User: The target is the molybdopterin synthase sulfur carrier subunit from Advenella, and the binder is an antibody Fv. Every structure and binding result we discuss is a computed estimate that only experiments could confirm. H: and L: mark the binder's heavy and light chains, each numbered sequentially.
Target sequence: MTCARQRIKALLLKTPDLNINRVARVENGVVINILYFARIAELTGKRTEQRALPAPVTVNAWLAQLHETYPALKDIGVLKVAVNKKHVQADTLIHDRDEVAIFEPVTGG
Starting binder: VH: QVQLKESGPGLVAPSQSLSITCTVSGFSLTDYQVHWVRQPPGKGLEWLGVIYISGRTYYNSALMSRLSINRDNSKSQVFLKLNSLQTDDTAIYYCARDMRGGPFYFDYWGQGTLVTVSA VL: DIQMTQSPASLSASVGETVTITCRASENIFLELAWYQHKQGKSPQLLVYNAYFLAEGVPSRFSGSGSGTQFSLKINSLQPEDFGSYYCQHAYNQLLTFGGGTKLEIK

Modelled complex:
Amino acid sequence: MTCARQRIKALLLKTPDLNINRVARVENGVVINILYFARIAELTGKRTEQRALPAPVTVNAWLAQLHETYPALKDIGVLKVAVNKKHVQADTLIHDRDEVAIFEPVTGG
Amino acid sequence: QVQLKESGPGLVAPSQSLSITCTVSGFSLTDYQVHWVRQPPGKGLEWLGVIYISGRTYYNSALMSRLSINRDNSKSQVFLKLNSLQTDDTAIYYCARDMRGGPFYFDYWGQGTLVTVSA
Amino acid sequence: DIQMTQSPASLSASVGETVTITCRASENIFLELAWYQHKQGKSPQLLVYNAYFLAEGVPSRFSGSGSGTQFSLKINSLQPEDFGSYYCQHAYNQLLTFGGGTKLEIK
């Protein structure tokens, strides 16, 4: 009982906001949860977003795709990225169910 | 429960302005952005524009000279205004909520309001 | 602006058949595509988002596929309630456009 209950909770936490009636999934695809802070939330129109990708991508490849989706982000300098609350290198892979936080670059520092 | 409801004038004369109010419930306009979409009789869906949670707006380029979108967060209302009406502005007008599961997908829609532009 | 070309413009099929509707984007839109069903006299309903995911309450006989510039909506075992119009919609570049629509009629 404890093992099964813990597996159910883990599945719910790993797939937030996903529709339980979903019947199609991209093979090797990933779903990531994105957090937008400060002016980034203003320029994307959202504080959070869930995105589906056909395969894992590097942070650098993801940022390029993000700029194509939201060209207004060009008004902000180099975006900073944290994956699962840790700052990462540009070539780090983003995996299924990762939390990806997007920040403004620090100024004056 | 999430609901959106459009309230508009029904019949409007050409050259006048159209004003439609979208009243929302079950969510806050500080959390979700709202879009406007219309469907002229016998034609497909046409996106009109969006107001972001920040209050920033973007419009369909074909209509942007005549179109404005505003809101009042305290009243849970979004407003559409379309100036210099022509008969081909006759359509069912919808407001729709932008979901969090993608960049711009509409998970909840109002029932729509028919606006007829006729002399 | 990104153009969306939807085909076919109309389609007739019998209950129980499987149908496929396609949508082509003029530029790469990755997975940023949704499908809507619109029955006359009703509001549009979201069927599929991010090209692949079913919206809440949508029957499993609906499925989406594709990426980049080519996308499809498939309806297995067509039911009487499935006739109506279907629209693809891109969600890319902070602007959006609906496809021209596909009218699905039952023979």
């Amino acid at each position: 009982m404890t093992c099964a209950r813990q597996r159910i909770k883990a599945l719910l936490l790993k797939t937030p906001d996903l529709n339980i009636n979903r019947v199609a999934r991209v093979e090797n695809g990933v779903v990531i949860n994105i957090l937008y802070f400060a002016r980034i939330a203003e320029l994307t129109g959202k504080r959070t977003e869930q995105r589906a990708l056909p395969a894992p991508v590097t942070v650098n490849a993801w940022l390029a795709q993000l700029h194509e989706t939201y060209p207004a982000l060009k008004d902000i300098g180099v975006l900073k990225v944290a994956v699962n609350k840790k700052h990462v290198q540009a070539d780090t892979l983003i995996h299924d169910r990762d939390e990806v936080a997007i920040f403004e670059p620090v100024t004056g520092g | 429960q999430v609901q959106l409801k459009e309230s508009g004038p029904g019949l409007v004369a050409p050259s006048q302005s159209l004003s439609i109010t979208c009243t929302v419930s079950g969510f806050s306009l500080t959390d979700y952005q709202v879009h406007w979409v219309r469907q002229p009789p016998g034609k497909g869906l046409e996106w009109l524009g969006v107001i972001y949670i920040s209050g920033r707006t973007y419009y369909n380029s074909a209509l942007m000279s005549r179109l404005s979108i505003n809101r009042d967060n305290s009243k849970s209302q979004v407003f559409l205004k379309l100036n210099s009406l022509q008969t081909d502005d006759t359509a069912i007008y919808y407001c729709a909520r932008d979901m969090r599961g993608g960049p711009f997908y509409f998970d909840y829609w109002g029932q729509g309001t028919l606006v007829t532009v006729s002399a | 602006d990104i153009q969306m070309t939807q085909s076919p413009a109309s389609l007739s099929a019998s209950v129980g058949e499987t149908v496929t509707i396609t949508c082509r984007a003029s530029e790469n839109i990755f997975l940023e595509l949704a499908w809507y069903q619109h029955k006359q006299g009703k509001s549009p309903q979201l069927l599929v988002y991010n090209a692949y995911f079913l919206a809440e309450g949508v029957p499993s006989r609906f499925s989406g596929s594709g990426s980049g510039t080519q996308f499809s909506l498939k309806i297995n075992s067509l039911q009487p309630e499935d006739f109506g119009s279907y629209y693809c919609q891109h969600a890319y570049n902070q602007l959006l456009t609906f496809g021209g629509g596909t009218k699905l009629e039952i023979k």
This is the first parent sequence, meaning the best design so far. Hypothetically, would H:D31Y plus H:F104L make its predicted binding worse or better?

Reply: Far worse, by prediction, so both swaps are dropped. In the parent sequence, H:Asp31 in CDR-H1 forms a salt bridge with target Arg47, and H:Phe104 in CDR-H3 packs against target Tyr70. The mutant can't be placed with confidence, so its own contacts are unknown. Tyrosine has no negative charge to offer Arg47, which may be part of the problem.

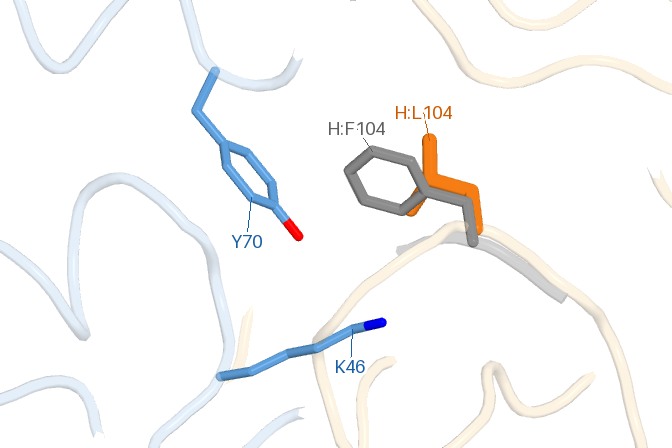
H:F104L beside target Lys46 and Tyr70, with the old side chain in gray, the new one in orange and the target's residues in blue. Dashes in these pictures mark polar contacts in a single prediction; only those that persist from model to model count as bonds in the text.

User: Does H:D31E with L:E32W and L:Y92S give better predicted affinity than the parent sequence has?

Reply: No, far poorer predicted affinity, and the parent sequence stays. L:Glu32 in CDR-L1 pairs with target Arg51 and hydrogen-bonds to target Thr69, while L:Tyr92 in CDR-L3 packs on target Glu68 and hydrogen-bonds to it. Tryptophan can't replace that charge, and serine is much smaller than tyrosine. H:D31E keeps its charge, but with three swaps at once and no reliable pose, blame can't be assigned.

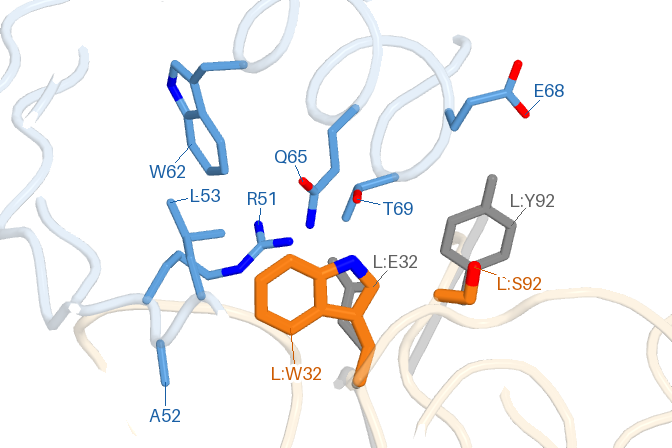
L:E32W and L:Y92S near target Arg51, Gln65, Glu68 and Thr69.

User: Pick the right word for the predicted binding of the L:Y92F plus L:N93T mutant: stronger or weaker?

Reply: Stronger, and by a large predicted margin, so both swaps carry forward into a new parent sequence. These neighbors sit in CDR-L3. L:Phe92 gives up the hydrogen bond to target Glu68, but packs on both Gln65 and Glu68, and its backbone now hydrogen-bonds to Thr69. L:Thr93 only grazes Glu68 and Thr69, where the old asparagine packed on Pro71. A plausible reading is that the ring at 92 matters more than its hydroxyl, though the two swaps aren't separated.

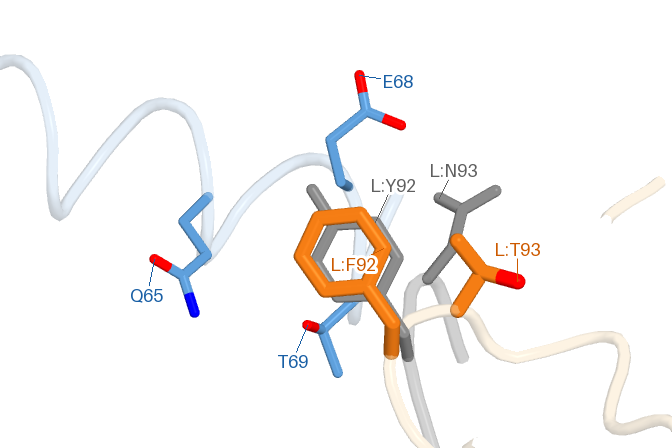
L:Y92F and L:N93T beside target Gln65, Glu68 and Thr69.

User: Hypothetically, would H:G101D plus H:G102D make the new parent sequence a worse or better binder, as predicted?

Reply: Far worse in the prediction; neither swap is kept. Both glycines lie in CDR-H3. H:Gly101 makes only light contact with target Gln50, while the backbone of H:Gly102 hydrogen-bonds to Lys46. The mutant's pose is uncertain. Aspartate could in principle attract Lys46, so charge doesn't explain the loss; a side chain may simply be too bulky where glycine had none.

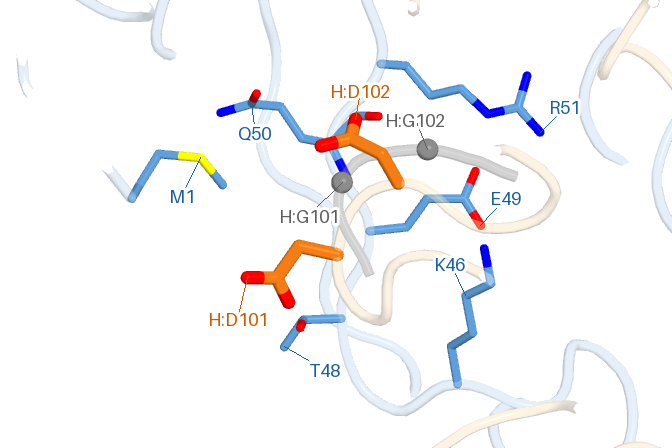
H:G101D and H:G102D near target Lys46, Gln50 and Arg51.

User: Does L:Y49E with L:Q94M give better predicted affinity than the parent sequence?

Reply: No, far poorer predicted affinity, and the parent sequence is unchanged. L:Tyr49, in the framework, has no steady contact with the target, and L:Gln94 in CDR-L3 only brushes Glu68 and Thr69. Such slight contacts don't account for so large a predicted drop, and the mutant has no dependable pose to examine.

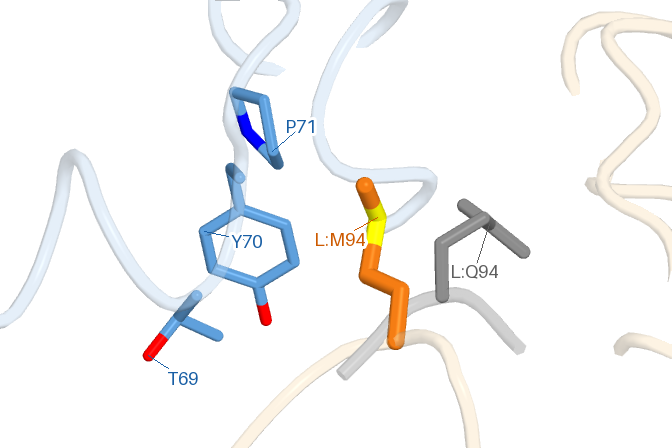
L:Q94M near target Thr69, Tyr70 and Pro71.

User: Stronger or weaker predicted binding for the L:L31V plus L:T93D mutant?

Reply: Weaker, by a wide predicted margin, so both are set aside. L:Leu31 in CDR-L1 packs against target Ala52, Leu53 and Pro54, a nonpolar patch. Valine is still nonpolar, only smaller. L:Thr93 lies by target Glu68, so aspartate there would put two negative charges near each other, a likely penalty. The pose is unreliable, and the shares of the two swaps remain unknown.

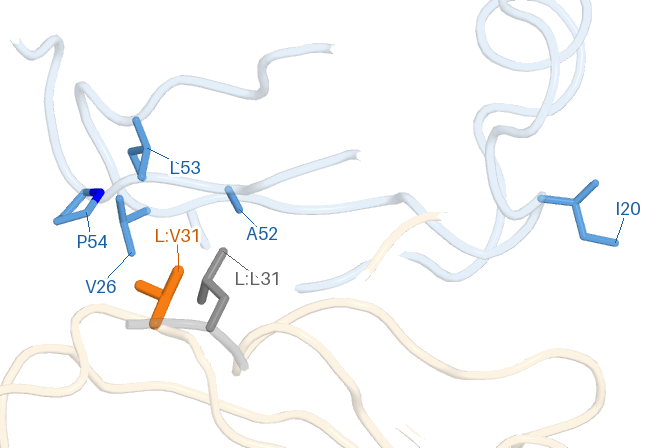
L:L31V beside target Ala52, Leu53 and Pro54.

User: Hypothetically, would H:R56Y and L:F92N make the predicted binding worse or better?

Reply: Far worse, according to the prediction, and the parent sequence stands. In CDR-H2, H:Tyr56 packs on target Leu43 just as H:Arg56 did. L:Asn92 keeps the backbone hydrogen bond to Thr69 but loses the packing on Gln65 and Glu68. H:Pro103 also loses its backbone hydrogen bond to Lys46, while L:Gln94 gains packing on Pro71. The missing aromatic ring at L:92 is a reasonable suspect, not a proven cause.

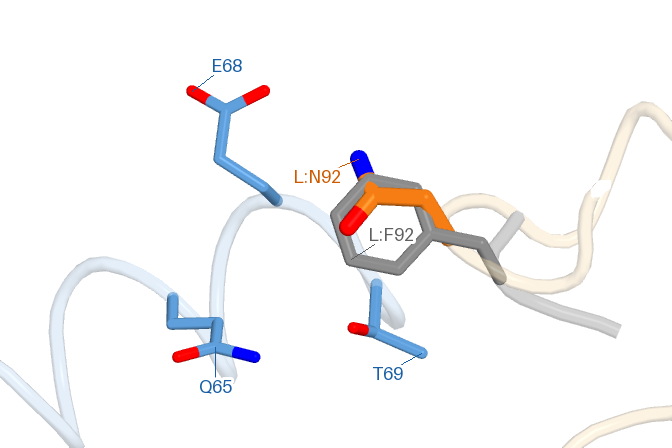
L:F92N beside target Gln65, Glu68 and Thr69.

User: Does the trio H:I53L, H:D98G and H:F104Q give better predicted affinity?

Reply: No, far poorer predicted affinity; all three are dropped. H:Ile53 in CDR-H2 packs on target Gly45. In CDR-H3, H:Asp98 forms a salt bridge with Lys46, and H:Phe104 packs on Thr69 and Tyr70. Glycine has no charge for Lys46, which probably hurts, but the pose is unclear and the three effects can't be separated.

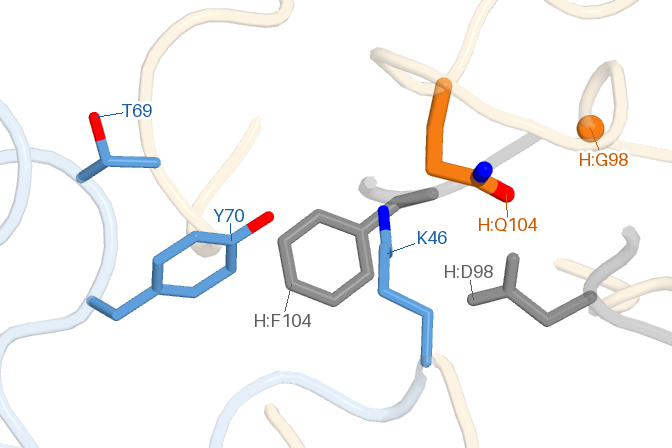
H:D98G and H:F104Q near target Lys46, Thr69 and Tyr70.

User: For H:D98Y with L:L31Y and L:Y49E, is the predicted binding stronger or weaker?

Reply: Weaker, and greatly so in the prediction, so the parent sequence remains. H:Asp98 again loses the negative charge that pairs with target Lys46. L:Leu31 gives up a compact nonpolar side chain on Ala52, Leu53 and Pro54 for a larger one with a hydroxyl. L:Tyr49 has no steady target contact to lose. Losing the charge pair is the simplest inferred reason, but the mutant isn't confidently posed.

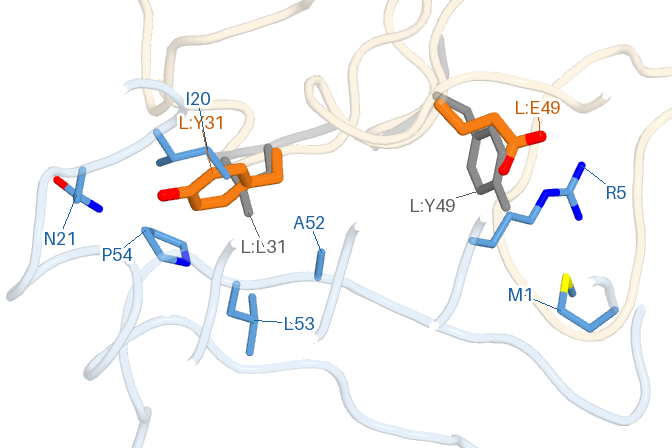
L:L31Y and L:Y49E, with target Ala52, Leu53 and Pro54 among the residues drawn.

User: Hypothetically, would H:T30V, H:F104W and L:T93V make the binder worse or better, as predicted?

Reply: Worse, by prediction, and none is kept. The whole pose shifts. H:Trp104 no longer holds target Thr69 or Tyr70, and H:Val30 loses a light touch on Arg47. L:Val93 does gain packing on Thr69 and Tyr70 and a backbone-to-backbone hydrogen bond with Thr69, but H:Ser54 loses its contacts with Glu42. Tryptophan is aromatic too, so its greater size may be what doesn't suit position 104.

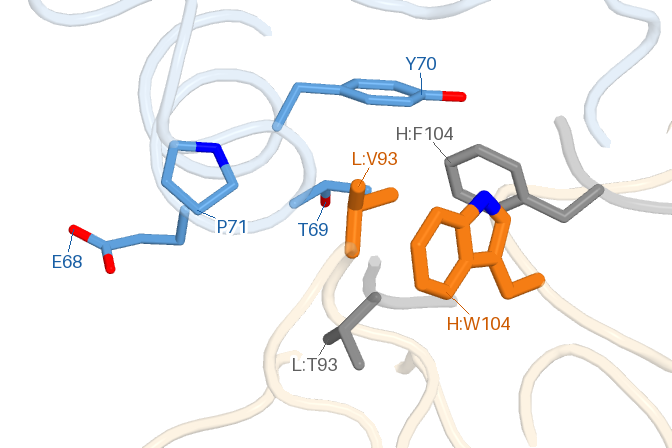
H:F104W and L:T93V near target Glu68, Thr69, Tyr70 and Pro71.

User: Does H:D31S plus L:Y49W give better predicted affinity than the parent sequence?

Reply: No, poorer predicted affinity, so the swaps are discarded. In this parent sequence H:Asp31 only grazes target Arg47, and H:Ser31 loses even that. L:Trp49, like the tyrosine before it, has no steady contact. H:Gly101 even gains a backbone-to-backbone hydrogen bond with Gln50. The contacts leave the decline largely unexplained, though losing a negative charge near Arg47 may contribute.

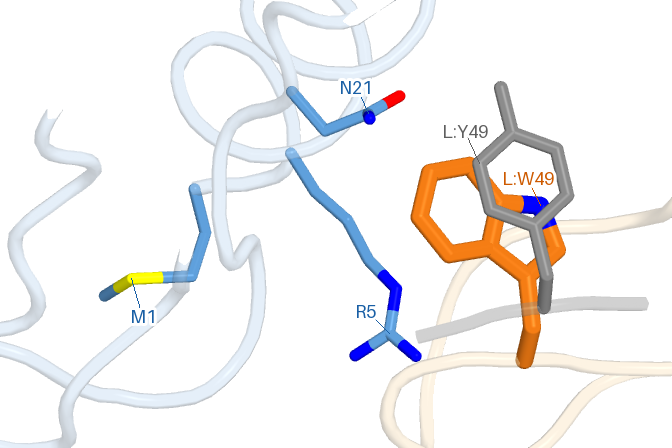
L:Y49W, drawn with target Met1, Arg5 and Asn21.

User: Pick a word for the predicted binding of the mutant with H:G101D, L:E32N and L:A91T: stronger or weaker?

Reply: Stronger, by prediction, and all three swaps join the parent sequence. H:Asp101 makes a backbone-to-backbone hydrogen bond with target Gln50, where glycine made only light contact. Against that, L:Asn32 loses the salt bridge with Arg51, and H:Pro103 loses its backbone hydrogen bond to Lys46. L:Thr91 in CDR-L3 has no steady target contact, as was true of the alanine. The contacts are mixed and don't show which swap helps.

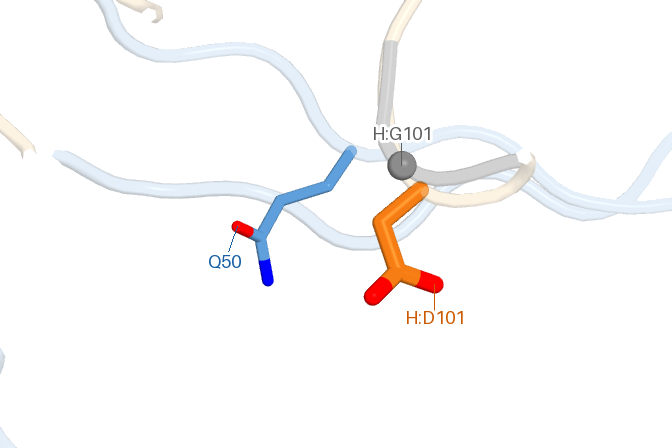
H:G101D beside target Gln50.

User: Hypothetically, would L:F30G with L:F92E make this updated parent sequence worse or better in the prediction?

Reply: Far worse, as predicted, so neither is adopted. L:Phe30 in CDR-L1 packs on target Pro54 and Gln65; glycine barely reaches Pro54. L:Glu92 keeps the backbone hydrogen bond to Thr69 but replaces packing with a negative charge close to that of Glu68. Repulsion there is a likely contributor, alongside the lost ring at L:30.

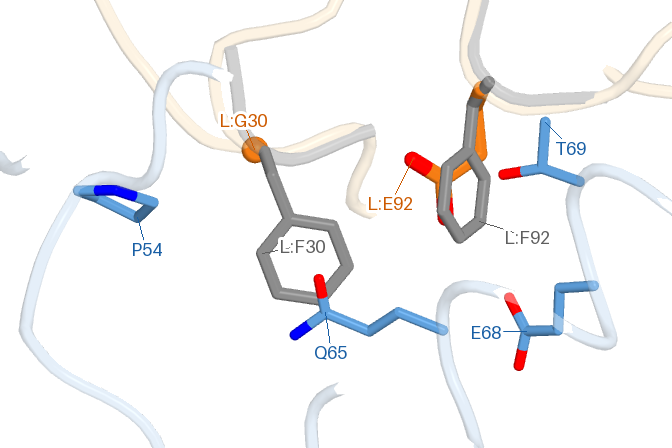
L:F30G and L:F92E near target Pro54, Gln65, Glu68 and Thr69.

User: Does H:Y58H plus L:N32K give better predicted affinity?

Reply: No, far poorer predicted affinity, and the parent sequence holds. H:Tyr58 in CDR-H2 lightly touches target Leu43 and Ala72, and L:Asn32 lightly touches Arg51. Lysine would bring a positive charge toward that arginine, so repulsion is a fair inference. The pose is too uncertain to confirm it or to judge the histidine.

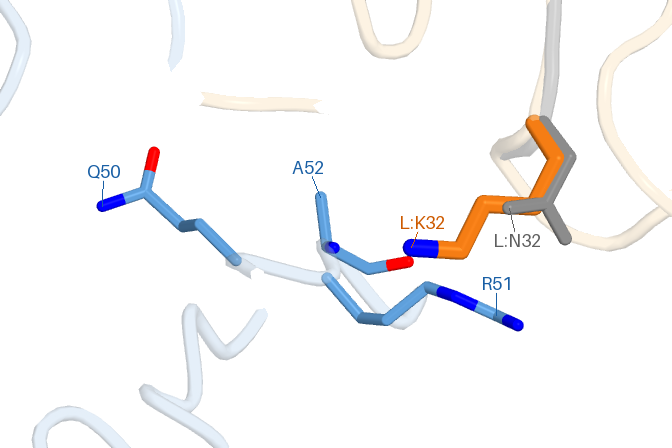
L:N32K near target Gln50, Arg51 and Ala52.

User: Is predicted binding stronger or weaker with H:D101E, H:G102Y and L:L31F?

Reply: Weaker, by a large predicted margin; all three are rejected. H:Asp101 and H:Gly102 hold target Gln50 and Lys46 through backbone hydrogen bonds, and L:Leu31 packs on Ala52, Leu53 and Pro54. Glutamate keeps the charge at 101, but tyrosine puts a large side chain where H:Gly102 had none, which may disturb the loop. Without a confident pose, that stays a guess.

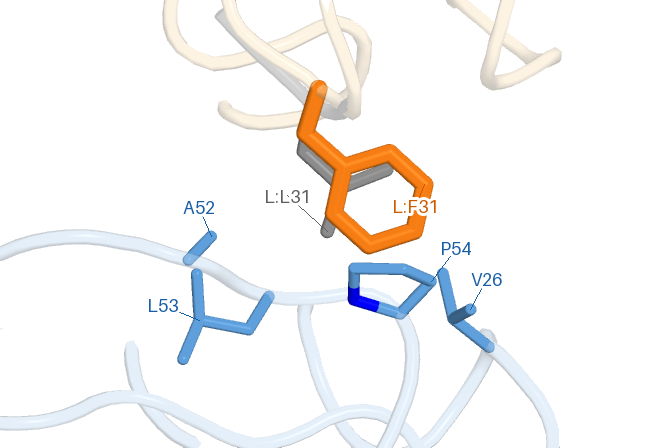
L:L31F beside target Val26, Ala52, Leu53 and Pro54.

User: Hypothetically, would H:F104N, L:F30V and L:N50R make the predicted binding worse or better?

Reply: Far worse, the prediction says, and the parent sequence is retained. Two aromatic rings go: H:Phe104 from target Thr69 and Tyr70, and L:Phe30 from Pro54 and Gln65. L:Asn50 in CDR-L2 packs on Ala52, where arginine is bulkier and charged. Reduced aromatic packing is a sensible inference, but no trustworthy pose shows what replaces it.

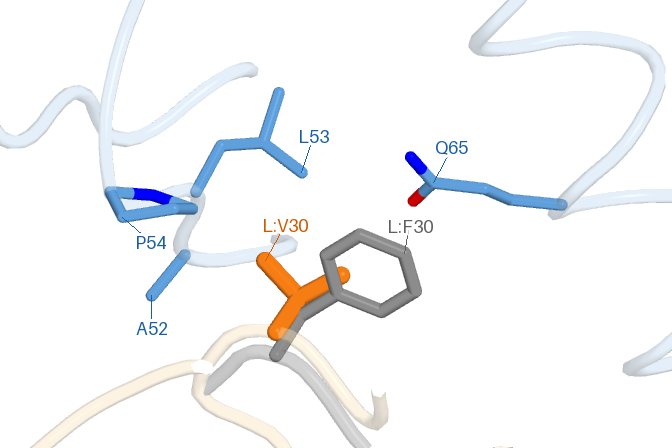
L:F30V near target Ala52, Leu53, Pro54 and Gln65.

User: Does L:F30P with L:Y52H and L:L54R give better predicted affinity than the parent sequence?

Reply: No, poorer predicted affinity, so these swaps go no further. L:Pro30 still packs on target Pro54 but loses Gln65. In CDR-L2, L:His52 keeps the packing on Val26, while L:Arg54 loses a faint contact with Asn21. The smaller, non-aromatic side chain at L:30 may account for some of the loss.

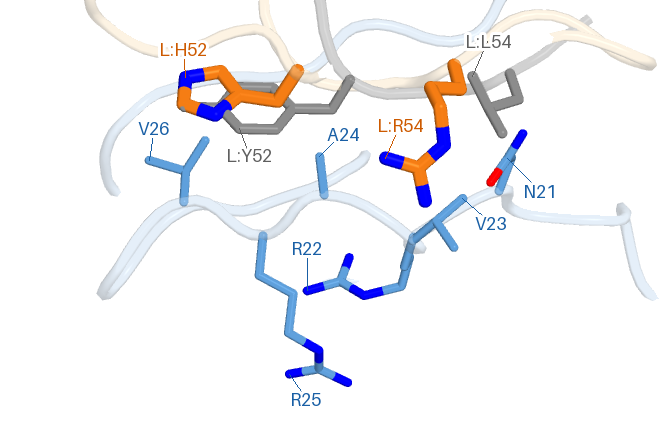
L:Y52H and L:L54R near target Asn21, Arg22, Arg25 and Val26.

User: And L:Y52N plus L:F92L: stronger or weaker predicted binding?

Reply: Weaker, and far so by prediction; the parent sequence stays. L:Asn52 packs on target Arg25 instead of Val26. L:Leu92 keeps Gln65 and the backbone hydrogen bond to Thr69 but loses the packing on Glu68. L:Phe53 gains packing on Arg25 and L:Thr93 on Glu68, evidently without compensating. Leucine is nonpolar but not aromatic, so a flat ring may be what L:92 needs.

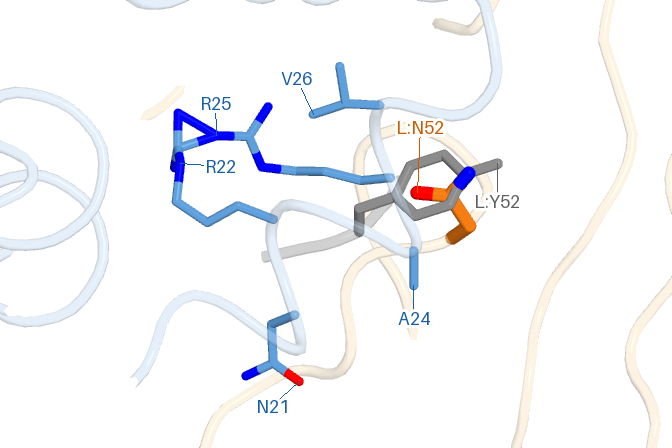
L:Y52N near target Arg22, Ala24, Arg25 and Val26.

User: Which design comes out best overall, and what does this target want from a binder?

Reply: The best is the parent sequence carrying H:G101D, L:E32N, L:A91T, L:Y92F and L:N93T, predicted to bind far better than the starting binder.
Best design: VH: QVQLKESGPGLVAPSQSLSITCTVSGFSLTDYQVHWVRQPPGKGLEWLGVIYISGRTYYNSALMSRLSINRDNSKSQVFLKLNSLQTDDTAIYYCARDMRDGPFYFDYWGQGTLVTVSA VL: DIQMTQSPASLSASVGETVTITCRASENIFLNLAWYQHKQGKSPQLLVYNAYFLAEGVPSRFSGSGSGTQFSLKINSLQPEDFGSYYCQHTFTQLLTFGGGTKLEIK

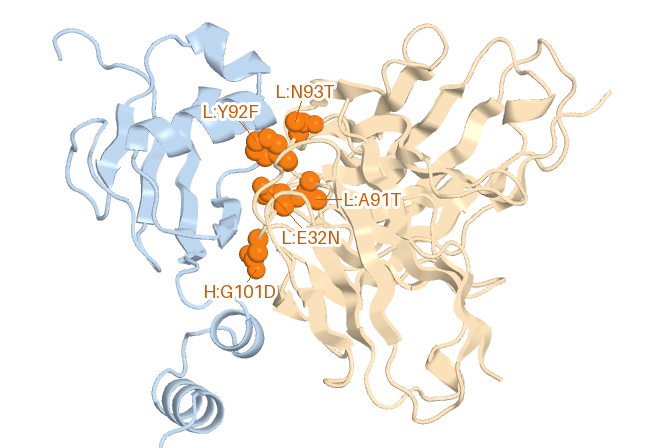
The whole complex, with the target in pale blue, the binder in pale orange and the side chains that differ from the start as orange spheres.

The predictions favor an aromatic ring at L:92, against target Gln65 and Glu68. Phenylalanine is the best seen, while asparagine, glutamate and leucine all appear in far weaker mutants. They also favor phenylalanine at H:104, on Thr69 and Tyr70, and at L:30, on Pro54 and Gln65. Leucine suits L:31, over the nonpolar patch of Ala52, Leu53 and Pro54; valine, tyrosine and phenylalanine all come with large losses.

On the heavy chain, a negative charge at H:98 answers Lys46, and H:102 seems best left as glycine. Aspartate at H:101 is acceptable when H:102 is untouched.

What to avoid, as far as predictions go, is added negative charge near Glu68, positive charge at L:32 near Arg51, and changes at L:49, which fare poorly even though it has no steady target contact. Nearly all these swaps were tested in company, so each lesson is a lead rather than a proven single effect.